Shaping a nanobody against a Populus TF-B3 domain-containing protein

A phenylalanine in a loop between two strands was the landmark of this site. The neighbouring isoleucine and leucine extended it into a hydrophobic patch, and several arginines lay elsewhere in the site. The target was a TF-B3 domain-containing protein from Populus, possibly a single domain of it, and the binder was a nanobody.

Target sequence: MQIFSKELTDTDVRFRLSFPTHCLQHLDFAGNNLVDLHVKDSYGELRVIRCLKRDGDYDKPVLSKGWRKFVAYYGLRVGDKVVLHREDDHNLGSQFRIEAKRSIMLFGEEAWGDVTRAN

Starting nanobody: QVQLVESGGGLVQTGDSLRLSCAASGRTSDIFVMGWFRQAPGKERELVAAILWTDGKGYYADFAKGRFTISRDNAKNMLYLRMSSLKPEDTAVYYCAATSLSATEYDEEGFEYWGQGTQVTVSS

Every structure and binding outcome here was predicted, and none was measured. Residues were numbered sequentially along each chain, without an antibody numbering scheme.

At the start, the nanobody's L47, Y59 and A61 lay against the target's phenylalanine, F107. The nanobody's F32, A50, L52 and Y106 between them covered target I104 and L106, and its T54 hydrogen-bonded to target D114.

Trial 1 made the replacement S100N in CDR3, where the serine had grazed target T116. The predicted effect was positive, and the replacement was kept. The asparagine made no lasting contact, but its neighbour L101 now rested against target R102, V115 and T116. The benefit was probably indirect, through a change in how the loop sat.

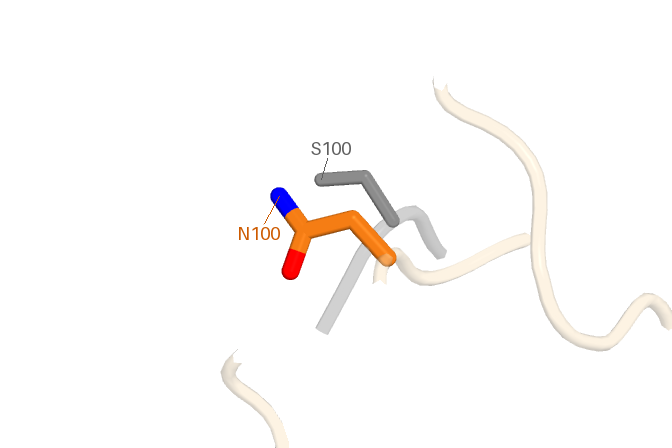
S100N is shown with the old side chain gray and the new one orange, with no target residue (blue in close-ups) near enough to draw. Dashes in these pictures mark polar contacts in a single prediction; the description keeps to bonds found in a majority of the models.

Trial 2 combined L52W+A103D. In CDR2, L52 had lain against target I104 and G113, while A103 in CDR3 had brushed target R77. The pair was strongly disfavored by the calculation and was dropped. No reliable binding arrangement emerged, so there were no new contacts to interpret. Tryptophan may have been too bulky for the leucine's place, but the aspartate could also have been responsible.

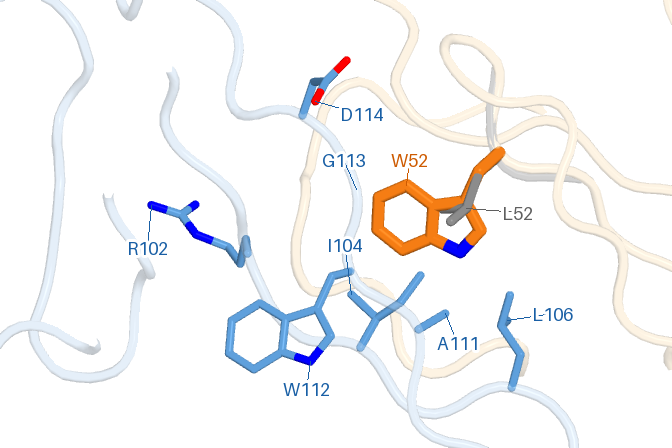
L52W is overlaid on the earlier design's pose, among target residues including I104, L106, A111 and G113.

Trial 3 introduced Y59K in CDR2, where the tyrosine had spanned target L106, F107, E109 and A111. The variant was predicted to bind much more weakly and was discarded. Again the nanobody could not be placed with confidence. Lysine might in principle have paired with target E109, but a flexible, charged chain was probably a poor substitute for a broad ring over this largely nonpolar surface.

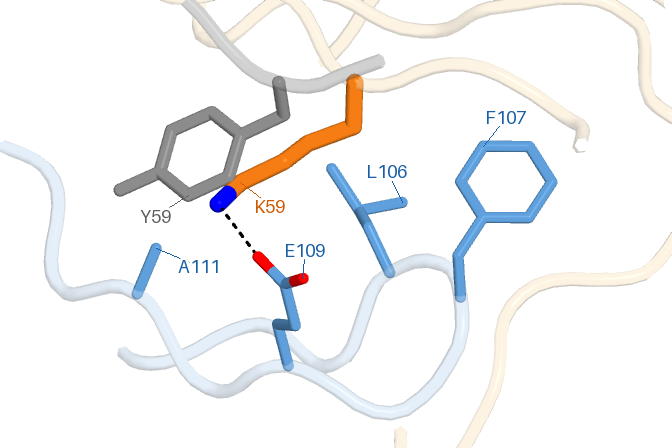
Y59K is shown beside target L106, F107, E109 and A111.

Trial 4 tested Y106F, removing the hydroxyl from a CDR3 tyrosine that lay on target I104 and L106. It scored level with the best design so far and was not adopted. Phenylalanine kept both contacts, suggesting that the ring was sufficient for this packing.

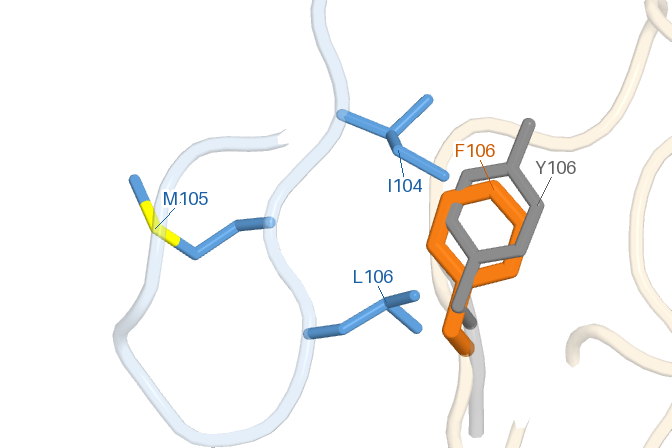
Y106F is shown with target I104, M105 and L106.

Trial 5 made T99I at a CDR3 threonine with no consistent target contact. The replacement was predicted to boost binding greatly and was carried forward with S100N. The isoleucine itself only grazed target I104, but the contacts around it changed. Binder V33 now met target I104, and binder Y106 both leaned on and hydrogen-bonded to target R102. Meanwhile, binder L52 left target I104 and binder L101 left target R102. Exchanging a hydroxyl for hydrocarbon beside the hydrophobic patch may have let the loops settle into a better fit.

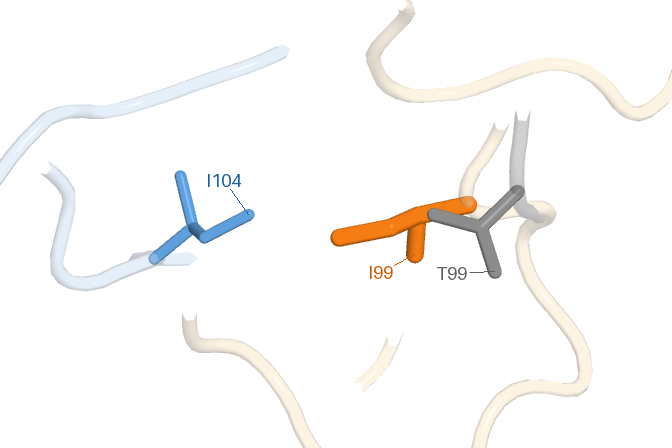
T99I is shown next to target I104.

Trial 6 paired V33I+L52E. V33 in CDR1 had touched target I104, and L52 had by now settled over target A111 and G113. The variant scored far below the best design so far and was set aside. I33 reached target I104 and L106, whereas E52 only skimmed target A111. The nanobody shifted, losing the backbone hydrogen bond between its Y106 and target M105, as well as the bond from its E108 to the backbone of target F107. A charge on a nonpolar surface was a plausible cause, although this trial could not separate the two replacements.

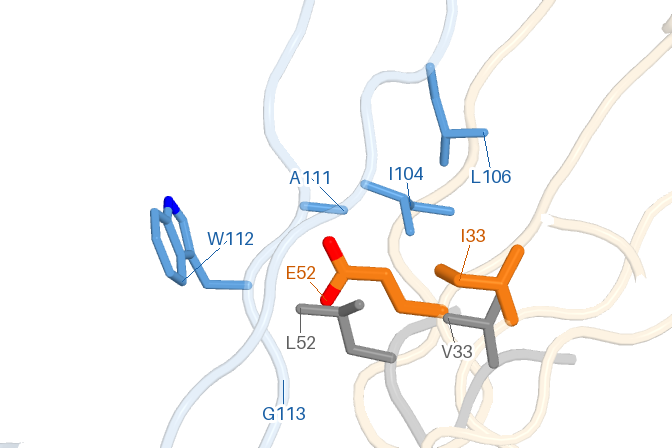
V33I+L52E is shown with target I104, L106, A111, W112 and G113.

Trial 7 placed S102R in CDR3, where the serine had no steady partner in the best design so far. Predicted binding was essentially unchanged, and serine stayed. The arginine made only glancing contact with target A118, so its extra length and charge apparently found little use.

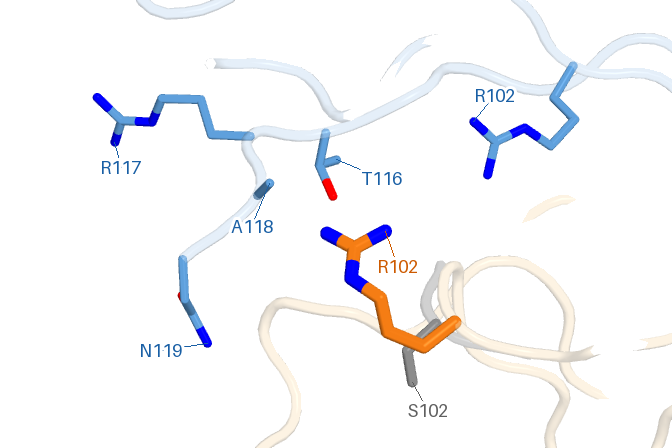
S102R is shown near target R102, T116, R117, A118 and N119.

Trial 8 turned to CDR1 with S29L, at a serine that had lightly touched target T116. The predicted effect was neutral, and the replacement was not kept. L29 formed a backbone hydrogen bond to target T116, an interaction that made no direct use of its hydrophobic side chain.

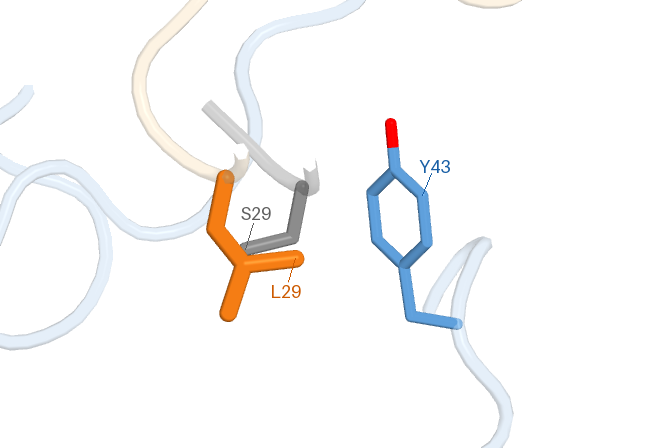
S29L is shown with target Y43.

Trial 9 tried L52S at the leucine covering target A111 and G113. It was predicted to diminish binding sharply, so leucine remained. Serine scarcely reached target G113, and a new hydrogen bond from binder T54 to the backbone of target D114 did not compensate. Alanine and glycine offer little side chain to pack against, so the binder probably had to supply the nonpolar bulk, and serine had too little.

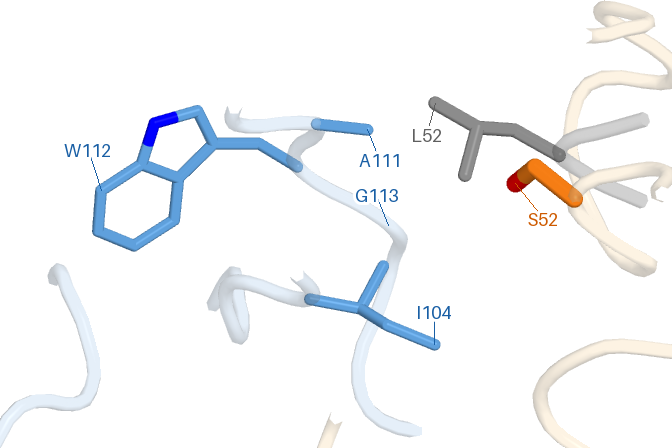
L52S is shown against target I104, A111, W112 and G113.

Trial 10 combined E105K+Y106F in CDR3. E105 had made no persistent target contact. Y106 had lain against target R77, R102 and I104, with a hydrogen bond to that R102 and a backbone-to-backbone bond with target M105. The pair was favored by the calculation, and both replacements were carried forward. K105 also lacked a steady partner. F106 retained the packing on target R102 and I104 and the backbone bond, but lost the R77 contact and the hydrogen bond to R102. These contacts did not explain the gain, and this trial alone could credit neither replacement.

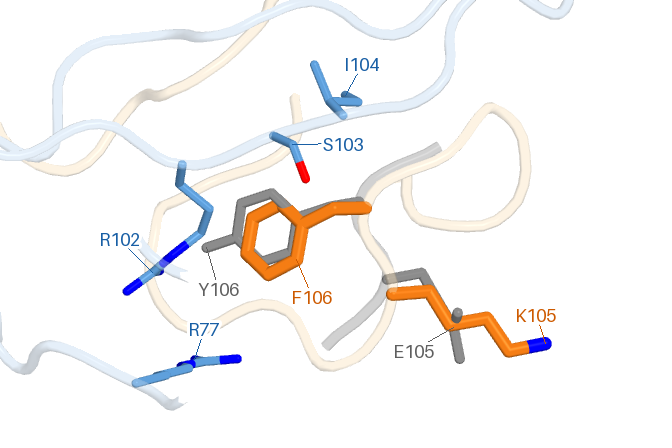
E105K+Y106F is shown with target R77, R102, S103 and I104.

Trial 11 made D30E, lengthening a CDR1 aspartate that had just reached target R117 and N119. The variant scored on a par with the best design so far and was not retained. Glutamate lay against target N119 and hydrogen-bonded to it. That residue ended the target chain as modelled, where mobility and competition from water may have made the bond worth little.

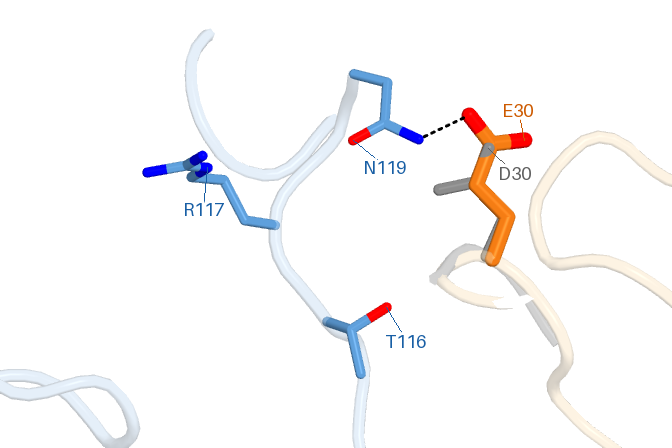
D30E is shown near target T116, R117 and N119.

Trial 12 introduced R27P at a CDR1 arginine in marginal contact with target N119. The calculation showed no clear preference, and arginine stayed. Proline had no stable target contact, although binder S102 gained a backbone hydrogen bond to target R77. Neither that bond nor the lost charge appeared to shift the balance.

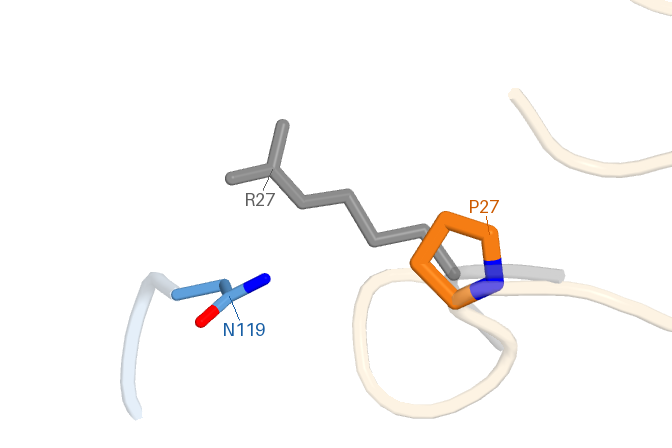
R27P is shown with target N119.

Trial 13 tested R27Y at the same arginine, which still brushed target N119. Predicted binding held steady, and the replacement was left out. Tyrosine found no lasting partner either. With three such different side chains performing alike, position 27 probably contributed little to the interface.

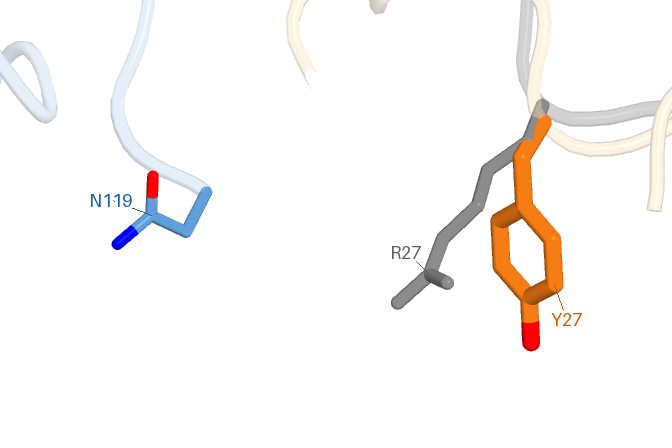
R27Y is shown with target N119.

Trial 14 made D107S in CDR3, where the aspartate had skimmed target I104 and M105. The predicted effect was negligible, and aspartate was retained. Serine made the same faint contacts, suggesting that the negative charge was neither needed nor much of a burden.

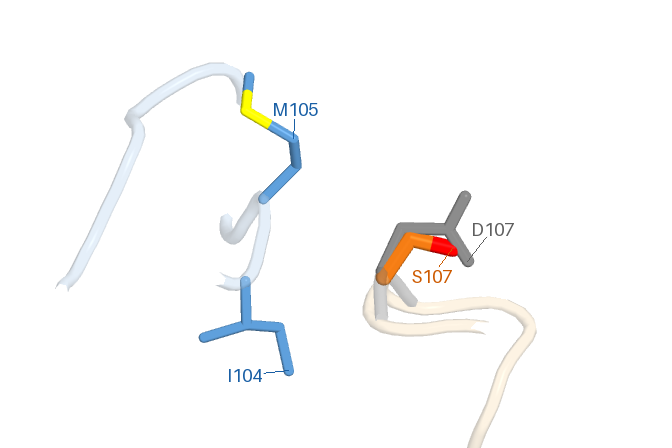
D107S is shown beside target I104 and M105.

Trial 15 applied F106Y, returning the hydroxyl to a ring that rested on target R102 and I104 while the backbone bonded to target M105. The variant scored about even with the best design so far, so phenylalanine stayed. Tyrosine preserved those contacts and regained the hydrogen bond to target R102. As in trial 4, the two rings seemed interchangeable. This pointed to E105K as the likely source of the gain in trial 10, though no direct contact accounted for it.

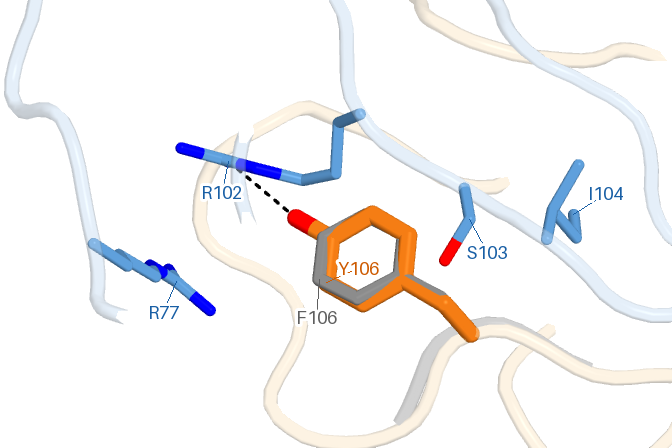
F106Y is shown with target R77, R102, S103 and I104.

Trial 16 tested L52E alone, at the leucine lying over target A111 and G113. The predicted effect was strongly negative, and the variant was rejected. Glutamate lay against target I104 instead, and binder T54 lost its hydrogen bond to target D114. A carboxylate probably suited neither the nonpolar surface nor the nearby aspartate. L52E could therefore have accounted for the loss in trial 6 by itself, leaving the effect of V33I unknown.

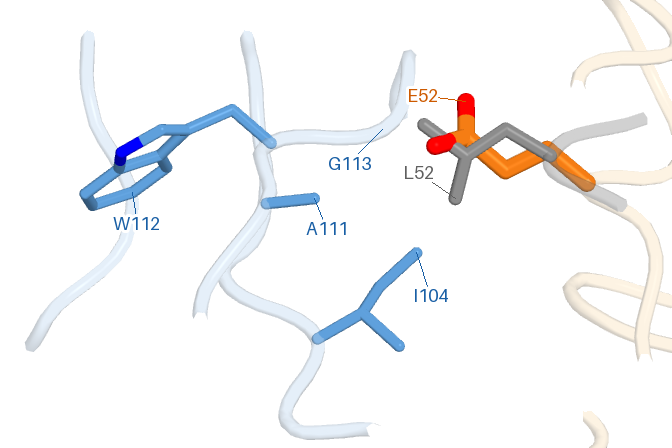
L52E is shown against target I104, A111, W112 and G113.

The best design overall was the one from trial 10. It carried T99I+S100N+E105K+Y106F, scored far above the starting nanobody and had a confidently predicted interface.

Final nanobody: QVQLVESGGGLVQTGDSLRLSCAASGRTSDIFVMGWFRQAPGKERELVAAILWTDGKGYYADFAKGRFTISRDNAKNMLYLRMSSLKPEDTAVYYCAAINLSATKFDEEGFEYWGQGTQVTVSS

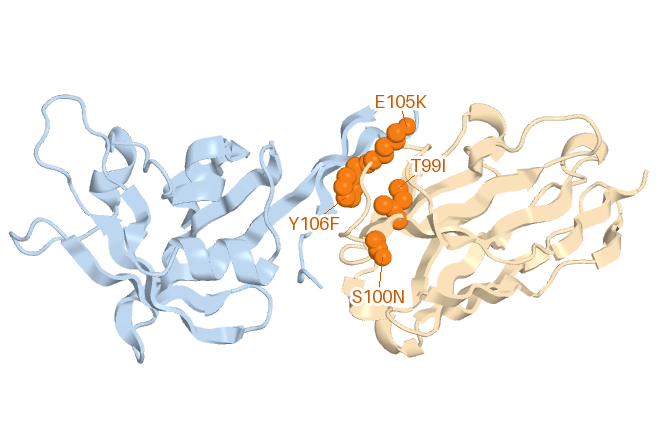
The whole final complex is shown with the target pale blue, the binder pale orange and the side chains that differ from the start as orange spheres.

Taken together, the predictions favored a binder that covered the target's hydrophobic strands and loop with nonpolar side chains. Binder F32, V33 and F106 gathered on target I104, binder A50 and Y59 on target L106, and binder L47, Y59 and A61 on target F107. Hydrogen bonds supplemented this packing, from binder T54 to target D114, from binder E108 to the backbone of target F107, and from the CDR3 backbone to target R77, R102 and M105.

Among the binder positions tested, the predictions favored a medium-sized hydrophobic leucine at 52, the broad ring of tyrosine at 59, and either phenylalanine or tyrosine at 106. They also favored isoleucine at 99, asparagine at 100 and probably lysine at 105, all CDR3 residues with little or no direct target contact. Positions 27, 29, 30, 102 and 107 tolerated the replacements tried but gained nothing clear, even when hydrogen bonds were added. The choices to avoid, by these predictions, were lysine at 59 and a small polar or acidic residue at 52, with a very bulky one there also suspect.